The target is a LysR-family transcriptional regulatory protein from Actinomycetes.

Target sequence: MERHEIEAFLTLAEELHFRRTSERLGLAQGRVSQTIKKLERRFGVALFERTSRHVALTPAGRQLRDDLLPVQEQLRRAVDRVKAAGRGVTEVLHVGYSSPMVAELLLKAADVFRARCPGCEVEIHEVQLFESFGPIRSGRLHLQVSEGPVDEPDLTLGPVLFSERRVLMVPAGHAFARRASVSLEDLAETTLVAVEGDQPPYWVDRHYPRHTPGGRPIARISTTYWTEVLNLVGRGKGVSPACEGASRYYARQDVAWVPFSDAEPIEYGAFWPTGTENARTRAFTDTVREVAGVTA

Starting minibinder: NRRRRMSDEDYEYLQELLKILEWRKKRFKRKQKRYAGSGNPWRNELLEFIIEYYEEYIKEVRRILEEFEREREEE

Here is the predicted structure of the unmutated complex.
Amino acid sequence: MERHEIEAFLTLAEELHFRRTSERLGLAQGRVSQTIKKLERRFGVALFERTSRHVALTPAGRQLRDDLLPVQEQLRRAVDRVKAAGRGVTEVLHVGYSSPMVAELLLKAADVFRARCPGCEVEIHEVQLFESFGPIRSGRLHLQVSEGPVDEPDLTLGPVLFSERRVLMVPAGHAFARRASVSLEDLAETTLVAVEGDQPPYWVDRHYPRHTPGGRPIARISTTYWTEVLNLVGRGKGVSPACEGASRYYARQDVAWVPFSDAEPIEYGAFWPTGTENARTRAFTDTVREVAGVTA
Amino acid sequence: NRRRRMSDEDYEYLQELLKILEWRKKRFKRKQKRYAGSGNPWRNELLEFIIEYYEEYIKEVRRILEEFEREREEE
Repeated sequence: MERHEIEAFLTLAEELHFRRTSERLGLAQGRVSQTIKKLERRFGVALFERTSRHVALTPAGRQLRDDLLPVQEQLRRAVDRVKAAGRGVTEVLHVGYSSPMVAELLLKAADVFRARCPGCEVEIHEVQLFESFGPIRSGRLHLQVSEGPVDEPDLTLGPVLFSERRVLMVPAGHAFARRASVSLEDLAETTLVAVEGDQPPYWVDRHYPRHTPGGRPIARISTTYWTEVLNLVGRGKGVSPACEGASRYYARQDVAWVPFSDAEPIEYGAFWPTGTENARTRAFTDTVREVAGVTA
Repeated sequence: NRRRRMSDEDYEYLQELLKILEWRKKRFKRKQKRYAGSGNPWRNELLEFIIEYYEEYIKEVRRILEEFEREREEE
């Protein structure tokens, strides 16, 4: 198995377009196609589905991408460190977030950090909730600040940076909208609209519980994107737990936000691949803590 | 073309990377055992390919660590 085969596969998995893939690799389209077919013959299964207008990953193709990408990115970073020759500009710190209040915090922290370290580069990236730990594992990110829990052997979770109260997003006409608060037990009378994807079951269960404290089952429907949750709740298809801050960023006339009386807060922390912390990540994380303390 | 000496932080990073790669390889080997005899041969071939890929990168990281250790002894 050769590195060019892996590179062709991962590039096509990202581009989902043979022409763009061939341009990035500096190869003819026929060479890219032959390389992919060789891999598919080895596995005895298609990695891509293709028509004259469409390229998509198969289930096998998605599994191969998700398992190979982290290794390639980690090795690339390791090689870059060994070969580094004053390449501070090329060592951009990539930091991820999943919520808009974290985005504001990180942008403020980035400004402070750049002022303290003028040669340092920081880029702030949105991570979709369905992506979970994919971006941090693939090496697209060095650091992520997101809602917990994080209980993964290959990731290190830093101290809690801040927490947010939990609220329930409900249709504006829902009986709960007129209440000062709701309980976790009240969820038995509802259908949760949940964002699900690559999150571990413990994360999903914490954010979208399957049972009330009294042991009653809670009905749920799943979707991929947070904007789908907003639309489904607004149309009366269910309710969704969220952090309190969401009401400031996702205000809609067709939804209301009701605090939980008995839900534990959502804790936000920084996390990174185990063993990858360095002076730069510590300096940035310290800056985030300073800004969070001032703004809290 | 200035060459940068690998720091103690870079060495520790590569040591932890090696642990992560070994852990992930072991995880895929366990997955392979779980799916043994499932009657889905493409899944086994896919896991074997992934395990081989991890083995190649583990070897490369070890080579880099050994070079660093030799350079420190020469100082």

All structures and binding effects here are model predictions, and experiments could show otherwise.

The first variant is L47M+I50F, in the binder's second helix. The starting design has no reliable placement on the target, so neither old residue has known contacts. The model suggests that the pair lowers affinity. The variant cannot be placed either, leaving the drop unexplained, and the starting design remains the incumbent.

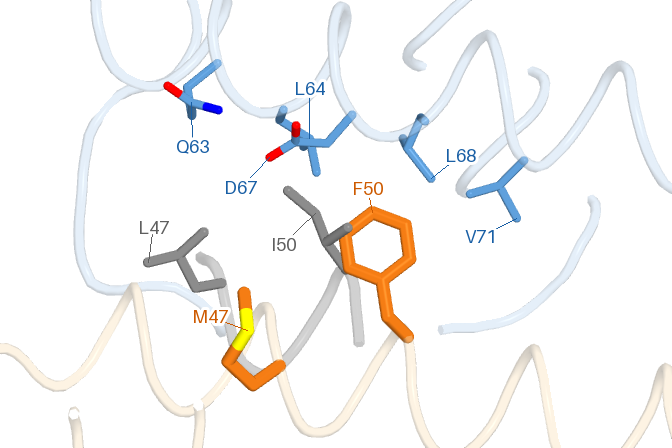
L47M+I50F near target Gln63, Leu64, Asp67, Leu68 and Val71, with old side chains gray, new ones orange and target residues blue. These views use one predicted model apiece and draw its polar contacts as dashes; only those that persist from model to model count as bonds in the text.

E16D+L47V shortens one side chain in each helix, again with no known contacts to lose. Placed in the incumbent, it leaves predicted binding about where it was. The pose remains uncertain, and neither mutation is kept.

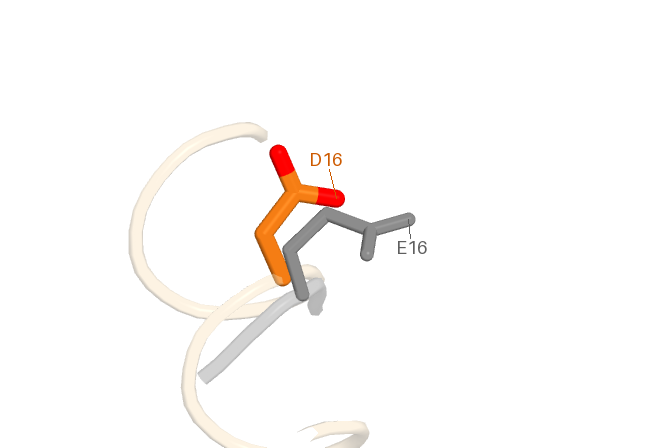
E16D, with the old binder laid onto the new pose and no target residue close enough to draw.

L14F+E45S changes a first-helix leucine and a second-helix glutamate, neither with established partners. Predicted binding goes up, and this becomes the incumbent. A credible pose emerges, with Phe14 against target Ala78 and Val82, and Ser45 against target Phe43. A larger nonpolar face and the removal of a charge beside an aromatic ring could both help.

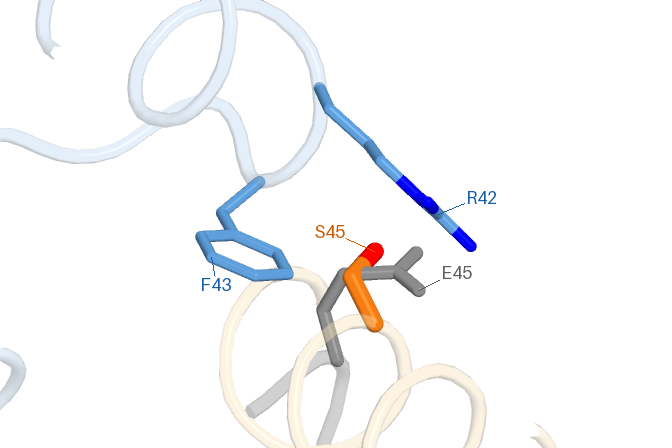
E45S with target Arg42 and Phe43.

R2E+R24Q alters binder Arg2, a loop residue with no lasting contact, and first-helix Arg24, which hydrogen-bonds to target Gln74. The model suggests essentially unchanged affinity. Glu2 stays free, while Gln24 bonds to target Asp154, so one polar link may replace another. The incumbent stays.

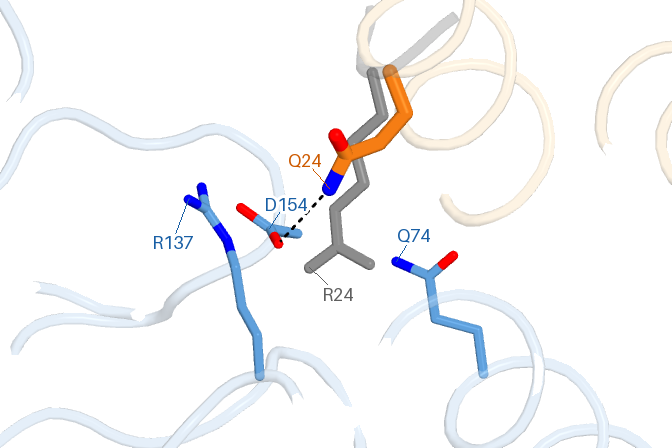
R24Q with target Gln74, Arg137 and Asp154, the old binder laid onto the new pose.

L46F+F49T changes two well-connected binder residues. Leu46 touches target Phe43, Ala60, Gln63 and Leu64, while Phe49 lies against target Ile6, Leu39, Arg42, Phe43, Leu64 and Leu68. The pair shifts predicted binding unfavorably and is dropped. The pose becomes unreliable, perhaps because a ring crowds position 46 or threonine's hydroxyl suits the greasy patch poorly.

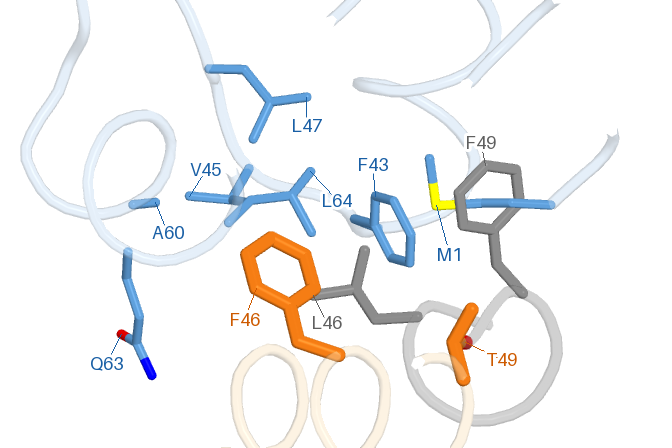
L46F+F49T with target Met1, Phe43, Val45, Leu47, Ala60, Gln63 and Leu64.

In F28E+K31Y+E56L, the binder's old Phe28 rests on target Asp67, Lys31 grazes target Gln63, and Glu56 meets target Met1. Predicted binding falls sharply, and the variant is discarded. No dependable pose survives. Glu28 might repel target Asp67, though the three mutations cannot be separated.

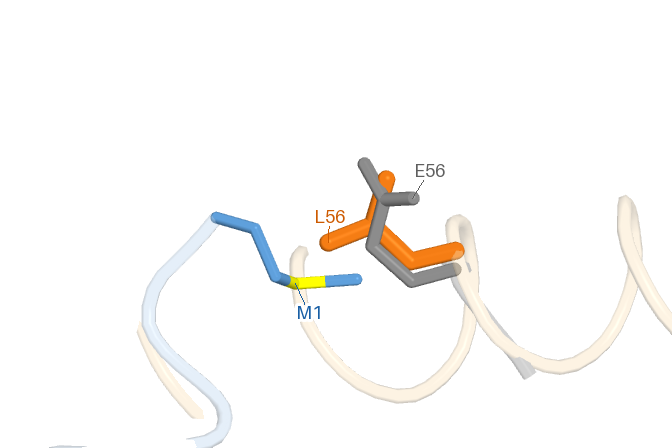
E56L with target Met1, the variant laid onto the earlier design's pose.

R24L+K31T removes two positive charges from the first helix, where Arg24 bonds to target Gln74 and Lys31 skims target Gln63. The model suggests much lower affinity, so the incumbent stands. Placement is again uncertain. Unlike glutamine, leucine cannot hydrogen-bond through its side chain, which may matter, but position 31 also changed in the previous steep decline.

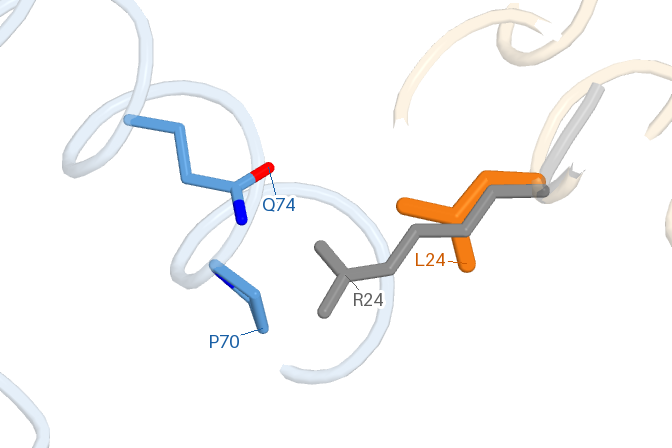
R24L with target Pro70 and Gln74, the variant laid onto the earlier design's pose.

R4Q+Y13S+F49L replaces the binder's unengaged Arg4, its Tyr13, which leans on target Ala78 and Arg81, and its Phe49, in the patch around target Phe43. Together they shift predicted binding unfavorably and are not retained. The pose loses definition. Leucine preserves nonpolar character, so shrinking Tyr13 to serine is a plausible, unisolated cause.

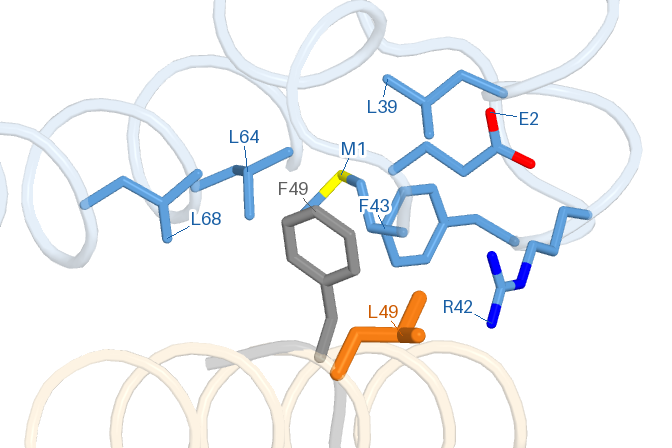
F49L with target Met1, Glu2, Leu39, Arg42, Phe43, Leu64 and Leu68.

L21F+P41Q+I50V spans both binder helices. Leu21 only brushes target Gln74, Pro41 has no stable partner, and Ile50 touches target Leu64 and Asp67. Predicted binding rises greatly, making this the incumbent. Phe21 covers target Val71 and Gln74, Val50 meets target Asp67 and Leu68, and Gln41 remains unengaged. Binder Leu17 also gains target Leu75. The ring probably fills space that leucine left open, and removing proline may steady the second helix.

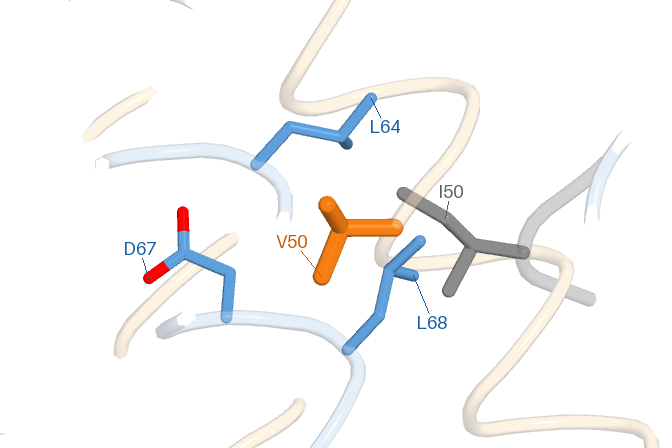
I50V with target Leu64, Asp67 and Leu68.

Y13E+R24G replaces binder Tyr13, now against target Ala78, Gly275 and Thr276, and Arg24, which bonds to target Gln74 and forms a salt bridge with target Asp154. The model suggests far weaker affinity, and the pair is dropped. Glu13 makes a salt bridge with target Arg81, but Gly24 holds nothing. The new bridge apparently cannot repay the lost ring and polar links, and glycine may also loosen the helix.

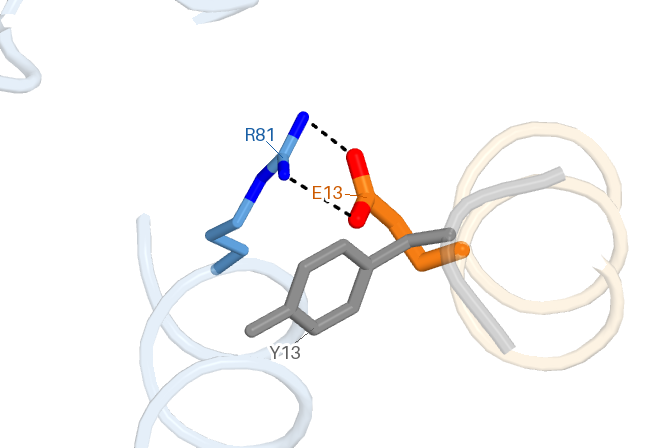
Y13E with target Arg81, the old binder laid onto the new pose.

Y13G+I64F removes the same tyrosine and enlarges second-helix Ile64, which lightly touches target Leu75. In the incumbent, this shifts predicted binding unfavorably, so it is set aside. Gly13 scarcely reaches target Arg81, and Phe64 finds no consistent partner. All three variants lacking Tyr13 have declined, suggesting that its broad ring matters.

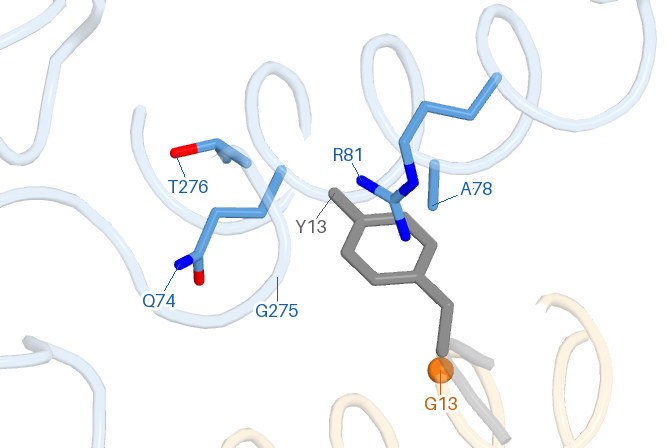
Y13G with target Gln74, Ala78, Arg81, Gly275 and Thr276.

L46R+E56F changes binder Leu46, now against target Phe43 and Leu64, and Glu56, in marginal contact with target Met1 and Arg3. Predicted binding goes up, and both mutations enter the incumbent. Arg46 lies along target Gln63 and forms salt bridges with target Asp67 and Asp198, while Phe56 settles on target Met1 and Arg3. A flexible cation seems suited to this acidic rim, and the ring offers a broader surface. Either or both could be responsible.

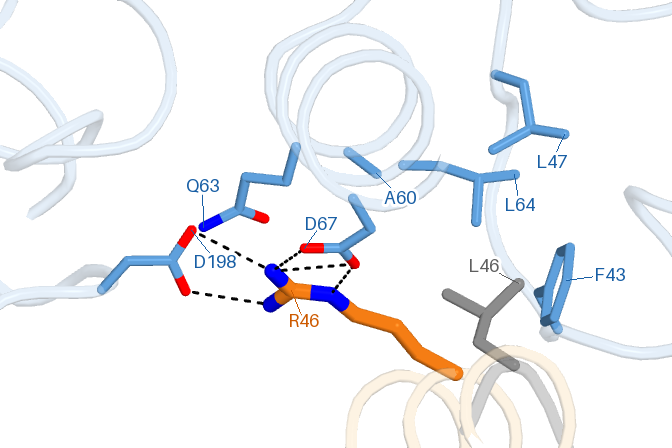
L46R with target Phe43, Leu47, Ala60, Gln63, Leu64, Asp67 and Asp198.

R4L+F49V+E52M alters the binder's free Arg4, its Phe49, which touches target Met1, Ile6, Leu39, Arg42, Phe43 and Leu68, and its Glu52, which contacts target Met1 and pairs with target Arg42. The model suggests little change in affinity, and nothing is adopted. Leu4 stays free, Val49 retains target Met1, Ile6 and Phe43, and Met52 trades the salt bridge for contact with target Ile6. Methionine may cover some of what valine vacates.

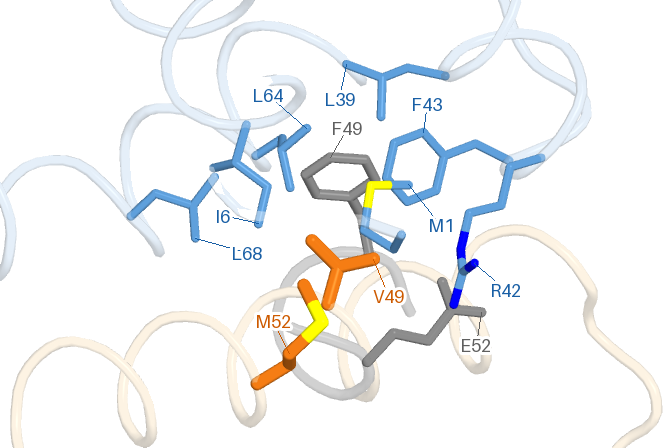
F49V+E52M with target Met1, Ile6, Leu39, Arg42, Phe43, Leu64 and Leu68.

F49V+E60D trims the same Phe49 and shortens binder Glu60, which has no persistent contact. It leaves predicted binding roughly level, and the incumbent holds. Val49 touches target Met1, Ile6, Arg42 and Phe43, and Asp60 forms a salt bridge with target Arg3. Valine is thus tolerated without Met52, so position 49 appears not to require a ring in this background.

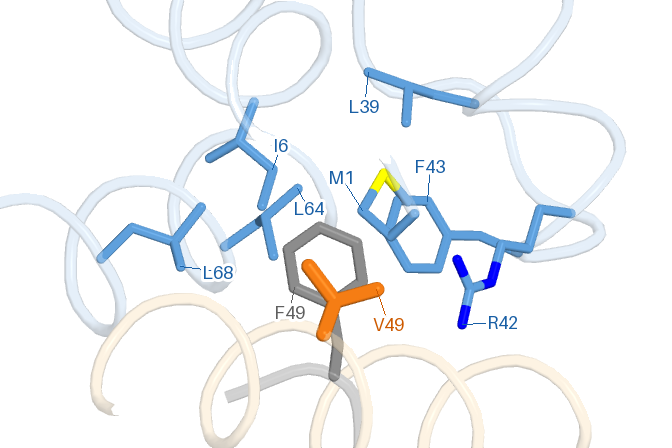
F49V with target Met1, Ile6, Leu39, Arg42, Phe43, Leu64 and Leu68.

D10H+R24Q changes binder Asp10, at the edge of target Arg81, and Arg24, bonded to target Gln74. Predicted binding drops steeply, and neither is kept. His10 touches target Val82, Gln24 bonds to the backbone of target Arg137, and binder Phe14 loses target Ala78. Since R24Q was tolerated earlier, losing the acid near target Arg81 may be the cost, or Arg24 may matter more in this incumbent.

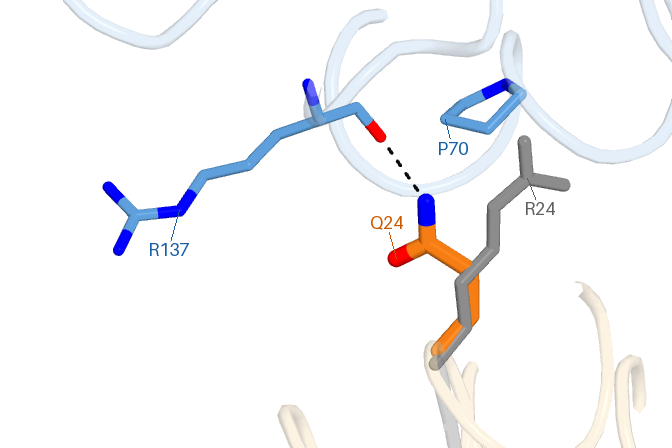
R24Q with target Pro70 and Arg137, the old binder laid onto the new pose.

Y57N+I64Y replaces binder Tyr57, which touches target Val71 and Leu75 and bonds to target Gln72, and Ile64, now out of contact. The model suggests higher affinity, giving a new incumbent. Asn57 keeps only target Val71, while Tyr64 reaches target Val79. Binder Phe14 gains target Val79 and Val82, and Leu17 regains target Leu75. Less bulk at 57 may let the helices settle, which could explain why Tyr64 finds a partner where Phe64 did not.

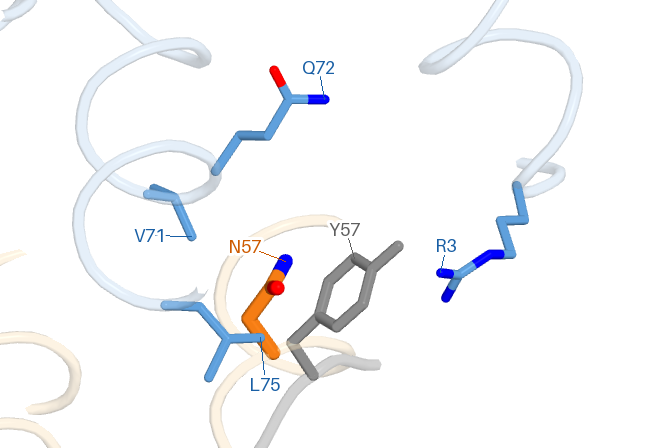
Y57N with target Arg3, Val71, Gln72 and Leu75.

F56E+Y64V removes two binder rings, Phe56 on target Arg3 and Tyr64 on target Val79. The pair shifts predicted binding unfavorably and is dropped. Glu56 only skims target Met1 and Arg3, Val64 falls out of contact, and binder Phe14 loses target Val79. At least one ring probably contributes, and an opposite charge near target Arg3 does not make up the loss.

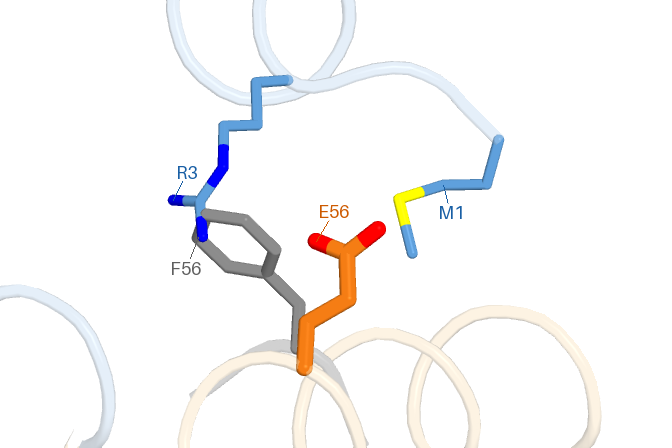
F56E with target Met1 and Arg3.

The best design overall is the Y57N+I64Y variant, which also carries L14F, L21F, P41Q, E45S, L46R, I50V and E56F. It has a confidently modelled interface and far better predicted binding than the start.

Final sequence: NRRRRMSDEDYEYFQELLKIFEWRKKRFKRKQKRYAGSGNQWRNSRLEFVIEYYEFNIKEVRRYLEEFEREREEE

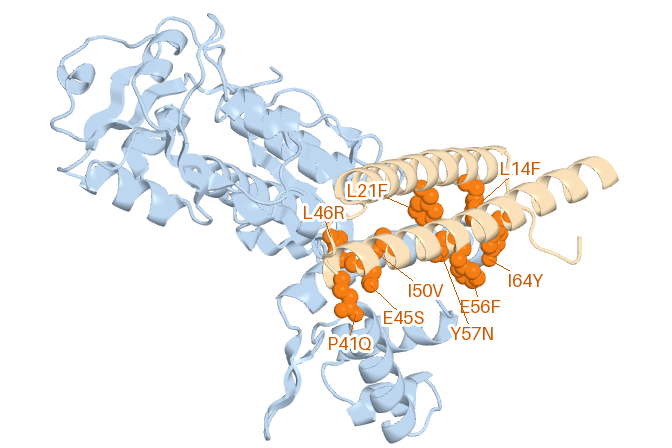
The final complex, with the target pale blue, the binder pale orange and side chains that differ from the start as orange spheres.

The predictions favor aromatic coverage of the target helix from Val71 to Val82, supplied by binder Tyr13, Phe14, Phe21 and Tyr64, with support from Leu17 and a smaller residue at 57. They also favor a nonpolar side chain at binder position 49, either phenylalanine or valine, against target Ile6 and Phe43. Binder Trp42 and Tyr53 make broad contacts nearby but were never varied, and Phe56 extends the surface to target Arg3.

Around these patches, the favored design matches charges: binder Arg24 with target Asp154, binder Arg46 with target Asp67, and binder Asp10 with target Arg81. The predictions argue against small or acidic replacements for binder Tyr13, leucine or glycine at 24, an acid at 28, histidine at 10, and removing the rings at 56 and 64 together. Every mutation was tested alongside others, so each single-position preference remains an inference.